# Walking an antibody across the face of a bacterial lactoylglutathione lyase

The target is a bacterial lactoylglutathione lyase, also known as glyoxalase I, an enzyme that helps cells dispose of toxic methylglyoxal. The binder is an antibody Fv, one heavy and one light variable domain. All structures and outcomes here are computed predictions; none was measured in a laboratory.

Target sequence: MKFGYTIIYVPDVQKAISFYESAFGLKLRFLHDSNQYGELETGATALAFASEDMHTINGIEATLNRPSNKAAGIEIALVTEDVVTAHAHAVASGATEITKPDQKPWGQTVSYVRDLNGVLVEICSPIE

Starting design, heavy then light chain: VH: DVQLQESGPSLVKPSQTLSLTCSVTGDSVSSNHWSWIRKFPGNRLEYMGYVVRFNLKAYNPSLKSRISITRDTSKNQYYLDLNSVTTEDTATYYCANFDLDYWGQGTLVTVSA VL: DIVLTQSPATLSVTPGNSVSLSCRASQSVSSNLHWYQQKSHESPRLLIKYADELMSGIPSRFSGSGSGTDFTLSINSVETEDFGMYFCQQSLTDNQTFGGGTKLEIK

In silico complex, binder last:
Amino acid sequence: MKFGYTIIYVPDVQKAISFYESAFGLKLRFLHDSNQYGELETGATALAFASEDMHTINGIEATLNRPSNKAAGIEIALVTEDVVTAHAHAVASGATEITKPDQKPWGQTVSYVRDLNGVLVEICSPIE
Amino acid sequence: DVQLQESGPSLVKPSQTLSLTCSVTGDSVSSNHWSWIRKFPGNRLEYMGYVVRFNLKAYNPSLKSRISITRDTSKNQYYLDLNSVTTEDTATYYCANFDLDYWGQGTLVTVSA
Amino acid sequence: DIVLTQSPATLSVTPGNSVSLSCRASQSVSSNLHWYQQKSHESPRLLIKYADELMSGIPSRFSGSGSGTDFTLSINSVETEDFGMYFCQQSLTDNQTFGGGTKLEIK
């Protein structure tokens, strides 16, 4: 078994992908013309987005991600060498600041934002 | 390692359907994304289309009325069907993954009476 | 359709010299442009993805640059094994397209 991909269900797949491109510098892998599904290029495990209509079609119920709601109990962790610059850029690009970059006792710099739909995103330095 | 291999007829008559099979080893057809590409005489490459997970498909608009890409997860294969072929469809056909970093060997298909 | 125009169509070079191959898009493709090599009787081989990301196993004499509409593939100190066809390809849209190719040949 492999950890193949993570799917975030969103109201608008194109809008979510565009946000992750601009706020976090991630690159489009593809976005299907139906706007139902798309992926960012994130290496061996894809970060993917699907329309919220897809889980209704598949008979699945889940709490939707909304900025006004408490963040779901998961996060996406994005690793960068320059957390301060990346965090500031993400906030300038429309991410909601949750915590500022902070050096942790184990040596990692860590910060948190929420994406356009309220998904919790950690921006952090590599672990040594 | 991922390996792809095309199979099917090398000669097809005009107006018939060209049907090709791509056999995939080292990866699951159902969990990944797959493409068909062709190369015409004169070294022109044409992207024909893809199928991704959830069975979403996109086709080259010039082929859209004639092309179908399908999968069979039990055989770990995916397929190209191209209807109503003409001599203009004579080309070497490649299967490849979506990222185009794994390609089959290619199969020459000639369309002639 | 996004048209990719490659130039020159043929490039003759003596091994050891460096070359640059051009790919121009008819509209911005951002960084969603990729470079391939195809030798006689072989399948295409991905060299560079996303304009400048060198694929694992490709010699470091290959490099890519550009964004938007203008892209360049550079080969430092061409070796005899580098001769063949080179194609660019854009993946920004579902109607993906290839350039017409540049033939790299021995002078």

Numbering runs sequentially along each chain.

In the starting model, the heavy chain covers a mostly greasy patch with a charged rim. Heavy Phe54 sits against the target's Ile7, Tyr37 and Met54, while heavy Arg53 beside it lies on Tyr5 and Tyr37 and forms a salt bridge with Glu39. Heavy His33 also reaches Glu39, and heavy Asp99 pairs with Arg29. The light chain handles a more polar edge: its Lys49 pairs with Glu41, its Glu53 with Lys27, and its Asn32 hydrogen-bonds to the backbone of Leu28.

Each round alters the running best, and its replacements are carried forward only if the result ranks better. Try to guess each outcome before reading on.

## Round 1: heavy aspartate 101 to glutamate, light aspartate 94 to asparagine

Heavy Asp101 has no steady contact with the target. Light Asp94 lies against the target's Asp33 and hydrogen-bonds to its backbone, but the two negative charges sit close together.

The pair is computed to be favorable, and both replacements carry forward. Light Asn94 now hydrogen-bonds to the backbone of Leu31, while heavy Glu101 still touches nothing steadily. Relief from the repulsion at Asp33 is a likely reason, though the two changes were not separated.

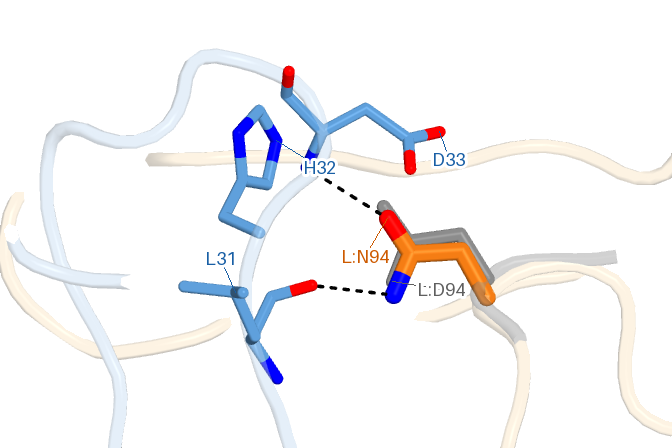
Light aspartate 94 (gray) replaced by asparagine (orange), near the target's Leu31, His32 and Asp33 (blue). Throughout, dashed lines are the polar contacts of just the one model drawn; some don't hold up in repeat predictions, and the text doesn't count them.

## Round 2: heavy arginine 53 to lysine

Heavy Arg53 rests on Tyr5 and Tyr37, hydrogen-bonds to Tyr37 and pairs with Glu39. It also sits near the target's Arg29, a like charge.

By the model, this variant is about as likely to bind as the running best, which stays as it was. Lys53 keeps both tyrosines and adds Ile7, but gives up the salt bridge and the hydrogen bond. Losing those while easing the crowding with Arg29 may roughly cancel out.

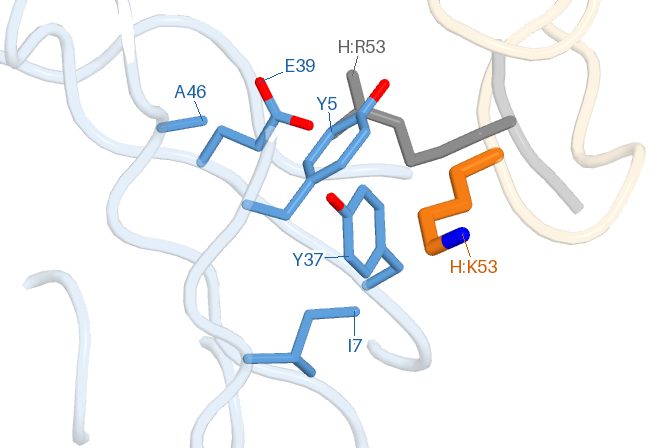
Heavy arginine 53 replaced by lysine, near the target's Tyr5, Ile7, Tyr37 and Glu39.

## Round 3: light asparagine 94 to tyrosine

Light Asn94, kept from the first round, hydrogen-bonds to the backbone of Leu31.

The larger aromatic residue is computed to be strongly unfavorable, and the running best stands. Tyr94 leans on Asp33 without that hydrogen bond. Across the interface, heavy Arg53 also loses its bonds to Tyr37 and Glu39. A bulky ring probably suits this small polar spot poorly.

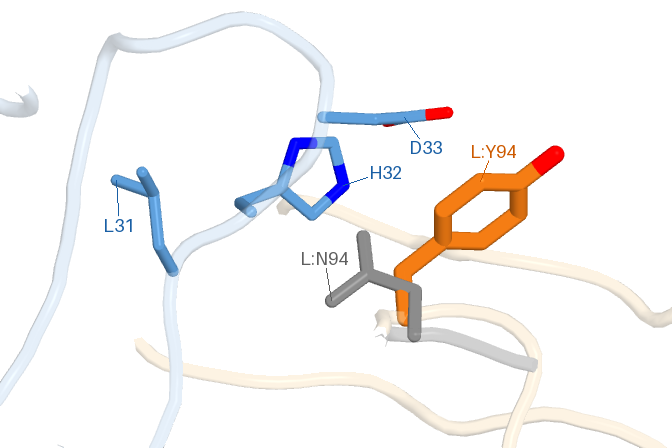
Light asparagine 94 replaced by tyrosine, near the target's Leu31, His32 and Asp33.

## Round 4: light asparagine 32 to tyrosine, light asparagine 94 to lysine

Light Asn32 hydrogen-bonds to the backbone of Leu28, and light Asn94 to that of Leu31.

Together these replacements make the design much less likely to bind, by the model, so neither is kept. Yet Tyr32 keeps its hydrogen bond and lies against Leu28, and Lys94 forms a salt bridge with Asp33. The contacts don't explain the drop, and the pair can't be untangled.

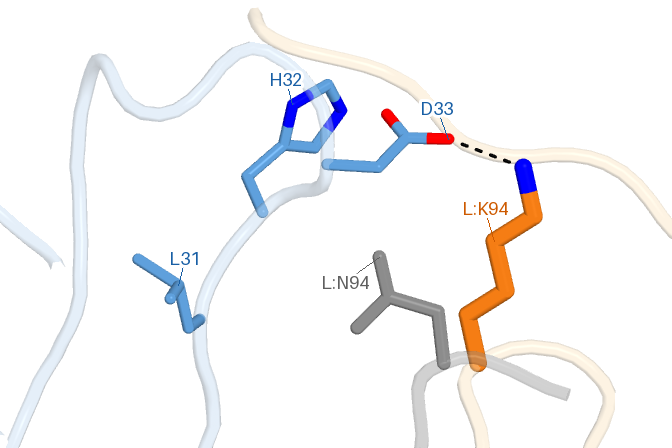
Light asparagine 94 replaced by lysine, near the target's Leu31, His32 and Asp33.

## Round 5: light serine 30 to arginine

Light Ser30 makes no steady contact with the target.

This single replacement is computed to be favorable and joins the running best. Arg30 forms a salt bridge with the target's Glu21, although light Lys49 loses its own with Glu41. The new pairing of opposite charges, where nothing was engaged before, is the likely source of the gain.

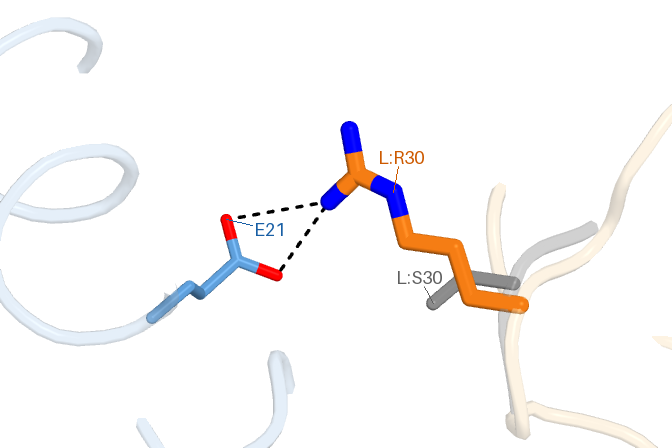
Light serine 30 replaced by arginine, near the target's Glu21.

## Round 6: heavy phenylalanine 54 to arginine, light tyrosine 50 to serine

Heavy Phe54 fills the greasy patch of Ile7, Tyr37 and Met54. Light Tyr50 lies against Lys27 and Glu41 and hydrogen-bonds to the backbone of Leu28.

The double change is much less likely to bind, by the model, and is dropped. Heavy Arg54 hydrogen-bonds to Tyr9 but keeps only Met54 from the old patch; light Ser50 merely grazes Lys27. Both sites lose contact, so the blame may be shared, but a charged side chain probably fits poorly among greasy neighbors.

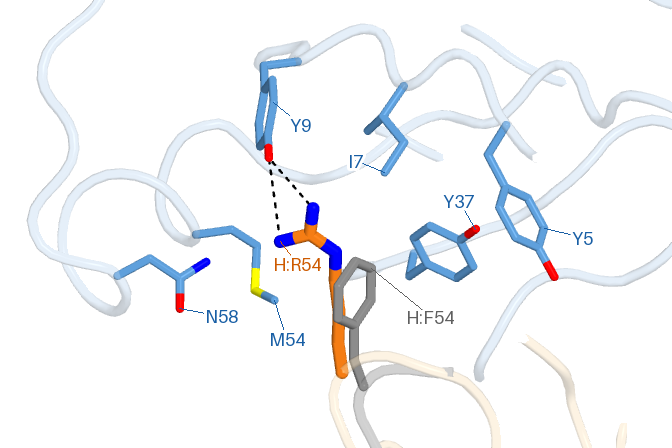
Heavy phenylalanine 54 replaced by arginine, near the target's Ile7, Tyr9, Tyr37 and Met54.

## Round 7: heavy arginine 53 to alanine, heavy phenylalanine 98 to tryptophan

Heavy Arg53 still holds Tyr5, Tyr37 and Glu39. Heavy Phe98 rests on Arg29 and Phe30.

The result is computed to be unfavorable, and the running best is unchanged. Trp98 keeps both of its predecessor's neighbors, whereas Ala53 touches only Tyr37. The shortened side chain at 53 is the likelier culprit, though this round can't prove it.

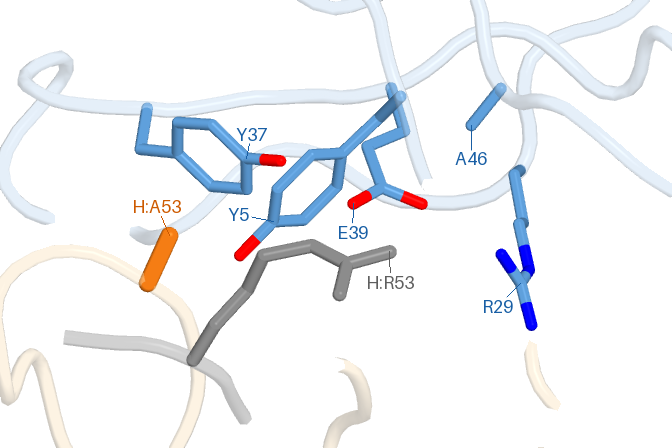
Heavy arginine 53 replaced by alanine, near the target's Tyr5, Arg29, Tyr37 and Glu39.

## Round 8: heavy tyrosine 50 to phenylalanine

Heavy Tyr50 lies against the target's His32. The replacement removes only its hydroxyl group.

On its own, the change is less likely to bind, by the model, and is not kept. Phe50 rests on Phe30 instead of His32, and light Lys49 regains its salt bridge with Glu41. Tyr50 had no predicted hydrogen bond to the target, so the contacts leave the loss largely unexplained.

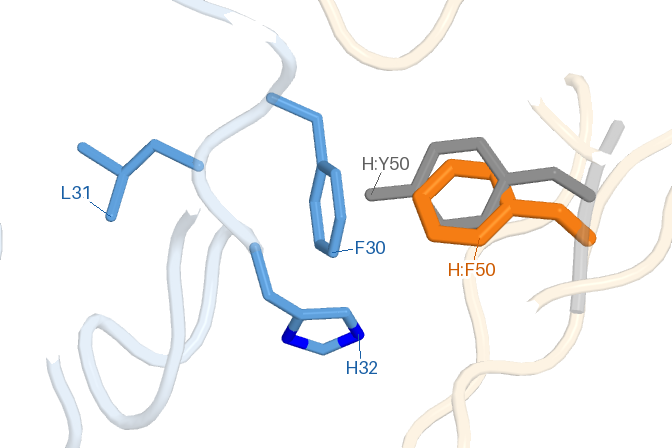
Heavy tyrosine 50 replaced by phenylalanine, near the target's Phe30, Leu31 and His32.

## Round 9: heavy aspartate 27 to glutamine, heavy phenylalanine 54 to valine, light serine 91 to threonine, light asparagine 94 to serine

Heavy Asp27 grazes Lys2, and light Ser91 grazes Arg29. Heavy Phe54 holds Ile7, Tyr37 and Met54. Light Asn94 hydrogen-bonds to Asp33 and to the backbone of Leu31.

The set is computed to be strongly unfavorable, and none of it is carried forward. Val54 reaches only Tyr37, Ser94 keeps only Asp33, Gln27 has no steady contact and Thr91 changes little. The smaller side chain at heavy 54 probably leaves the greasy patch underfilled, but four changes came at once.

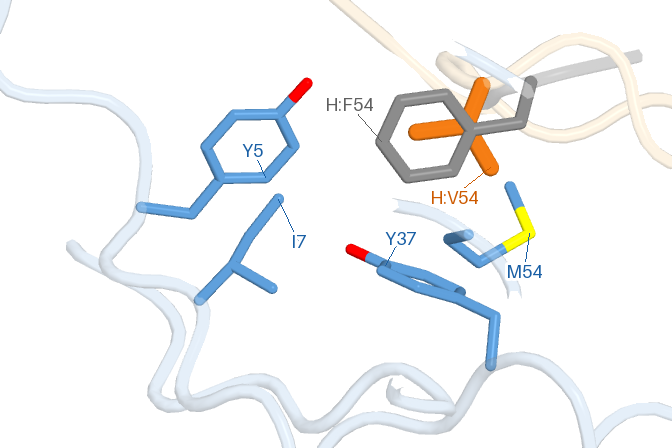
Heavy phenylalanine 54 replaced by valine, near the target's Ile7, Tyr37 and Met54.

## Round 10: heavy tyrosine 50 to phenylalanine, heavy arginine 53 to proline, heavy leucine 56 to phenylalanine, light tyrosine 50 to phenylalanine

Heavy Tyr50 sits on His32, and heavy Leu56 on His32 and Tyr37. Heavy Arg53 engages Tyr5, Tyr37 and Glu39. Light Tyr50 lies on Lys27 and Glu41, with a hydrogen bond to the backbone of Leu28.

This variant is much less likely to bind, by the model, and the running best holds. Heavy Phe56 spreads over more of the target, adding Gln36 and Met54, but Pro53 keeps only Tyr5, and light Phe50 loses its hydrogen bond. Extra greasy contact apparently doesn't make up for the rest.

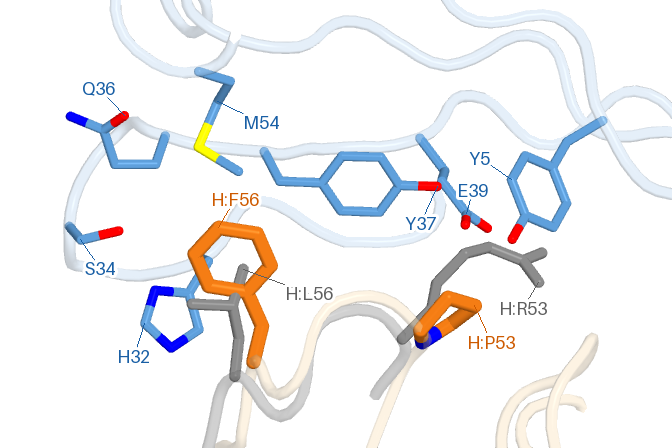
Heavy leucine 56 replaced by phenylalanine and heavy arginine 53 by proline, near the target's Tyr5, His32, Gln36, Tyr37, Glu39 and Met54.

## Round 11: heavy asparagine 32 to aspartate, heavy tyrosine 50 to phenylalanine, heavy arginine 53 to lysine, light asparagine 32 to histidine

Heavy Asn32 makes no steady contact. Heavy Tyr50 rests on His32, heavy Arg53 holds Tyr5, Tyr37 and Glu39, and light Asn32 hydrogen-bonds to the backbone of Leu28.

The combination is computed to be favorable, and all four replacements enter the running best. Heavy Asp32 forms a salt bridge with Arg29, Phe50 stays on the target's His32, Lys53 adds Ile7, and light His32 keeps its hydrogen bond. Heavy Asp27 now pairs with Lys2 as well. Since phenylalanine 50 alone ranked worse and lysine 53 alone about level, the new charge pair at Arg29 is a plausible contributor, but not an isolated one.

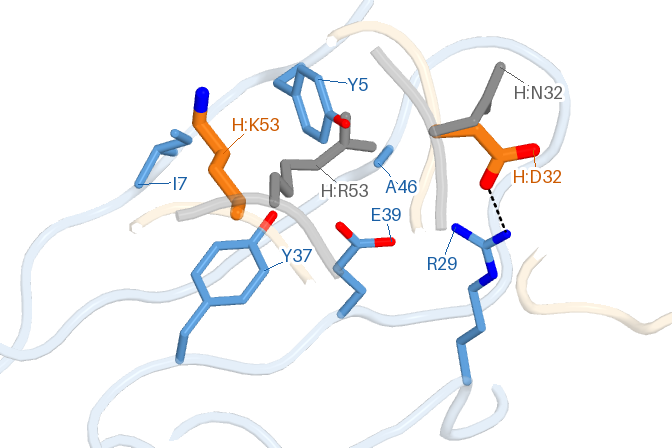
Heavy arginine 53 replaced by lysine and heavy asparagine 32 by aspartate, near the target's Tyr5, Ile7, Arg29, Tyr37 and Glu39.

## Round 12: heavy serine 31 to valine, heavy leucine 56 to tryptophan

Heavy Ser31 skims Lys2 and Tyr5; heavy Leu56 rests on His32 and Gln36.

Together they are much less likely to bind, by the model, and are set aside. Trp56 gains Tyr37 and Met54, and Val31 forms a hydrogen bond to Tyr5 through its own backbone. Meanwhile heavy Phe50 loses His32, Lys53 loses Ile7 and Phe54 loses Ala50. Tryptophan's bulk may disturb its neighbors.

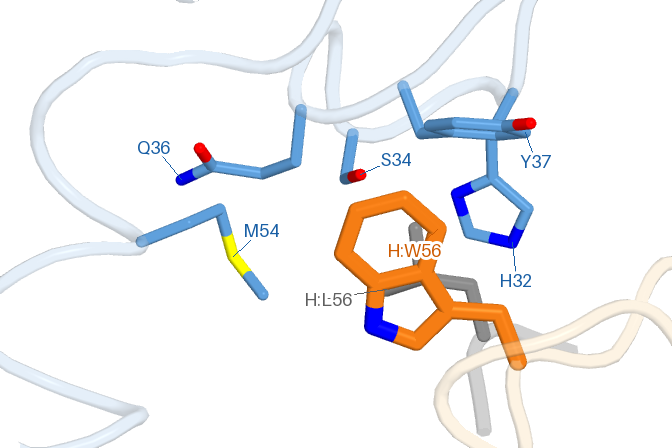
Heavy leucine 56 replaced by tryptophan, near the target's His32, Gln36, Tyr37 and Met54.

## Round 13: heavy aspartate 27 to tyrosine, heavy histidine 33 to phenylalanine

Heavy Asp27 pairs with Lys2. Heavy His33 lies against Tyr5, Phe30 and Glu39 and hydrogen-bonds to Glu39.

The pair is computed to be strongly unfavorable, so the running best remains. Tyr27 has no steady contact, and Phe33 keeps Phe30 and Glu39 but not the hydrogen bond. Each change discards a polar or charged interaction, a likely reason, though their shares are unknown.

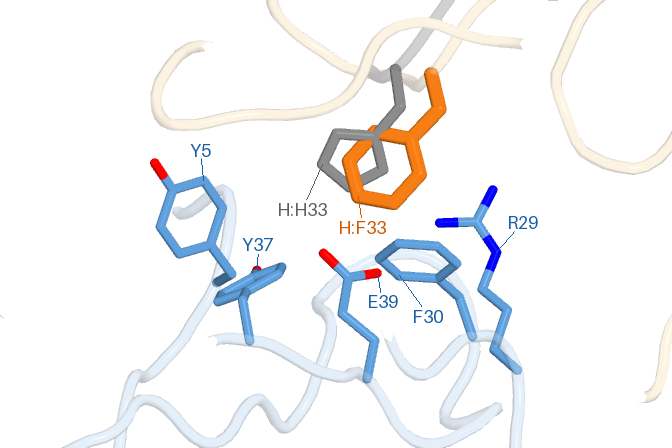
Heavy histidine 33 replaced by phenylalanine, near the target's Tyr5, Phe30 and Glu39.

## Round 14: light glutamate 53 to glutamine, light asparagine 94 to glutamine

Light Glu53 pairs with Lys27. Light Asn94 rests on His32 and Asp33 and hydrogen-bonds to the backbones of Leu31 and Asp33.

This version is less likely to bind, by the model, and is not adopted. Gln53 only brushes Lys27, and Gln94 stays with Asp33 but loses Leu31. Losing the charge that faces Lys27 is a reasonable suspect, yet the longer side chain at 94 may matter too.

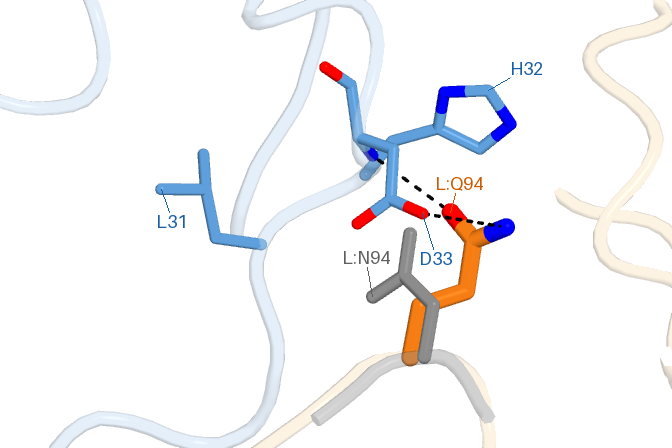
Light asparagine 94 replaced by glutamine, near the target's Leu31, His32 and Asp33.

## The overall best

The best design is the one from round 11. It carries heavy Asp32, Phe50, Lys53 and Glu101, and light Arg30, His32 and Asn94. It is computed to be far more favorable than the start.

Final design, heavy then light chain: VH: DVQLQESGPSLVKPSQTLSLTCSVTGDSVSSDHWSWIRKFPGNRLEYMGFVVKFNLKAYNPSLKSRISITRDTSKNQYYLDLNSVTTEDTATYYCANFDLEYWGQGTLVTVSA VL: DIVLTQSPATLSVTPGNSVSLSCRASQSVRSHLHWYQQKSHESPRLLIKYADELMSGIPSRFSGSGSGTDFTLSINSVETEDFGMYFCQQSLTNNQTFGGGTKLEIK

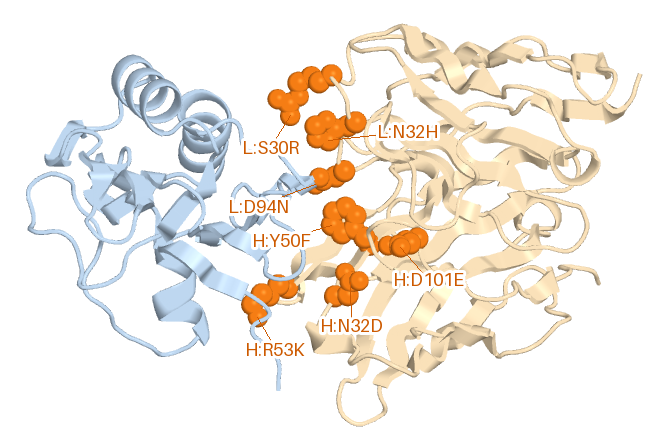
The whole final complex, with the target in pale blue, the binder in pale orange and the side chains that differ from the start as orange spheres.

## What this target wants from a binder

The predictions favor a large aromatic side chain at heavy 54, against the target's Ile7, Tyr37 and Met54. Arginine and valine there both came with large losses, though always in company. Beside it, heavy 53 favors a long, positively charged side chain: arginine and lysine rank level, while alanine and proline appear only in losing combinations. Leucine at heavy 56 seems big enough, since phenylalanine and tryptophan gained contacts in designs that fared far worse.

Around the rim, the predictions favor matched charges. Light Arg30 facing Glu21 is the clearest case, because it was tested alone. Heavy Asp32 facing Arg29, heavy Asp27 facing Lys2 and light Glu53 facing Lys27 fit the same idea with less certainty. Heavy His33, which hydrogen-bonds to Glu39, also looks worth keeping.

Light 94 favors a small, polar, uncharged side chain. Asparagine is the best seen; tyrosine failed clearly by itself, while lysine, serine and glutamine lost only alongside other changes. Lysine's salt bridge with Asp33 is a useful caution: an attractive contact doesn't guarantee a better prediction.

Heavy 50 remains open, since phenylalanine ranked worse alone yet belongs to the best design. What to avoid, on this evidence, is charge in the greasy patch, negative charge beside Asp33, and bulk that costs neighboring residues their contacts.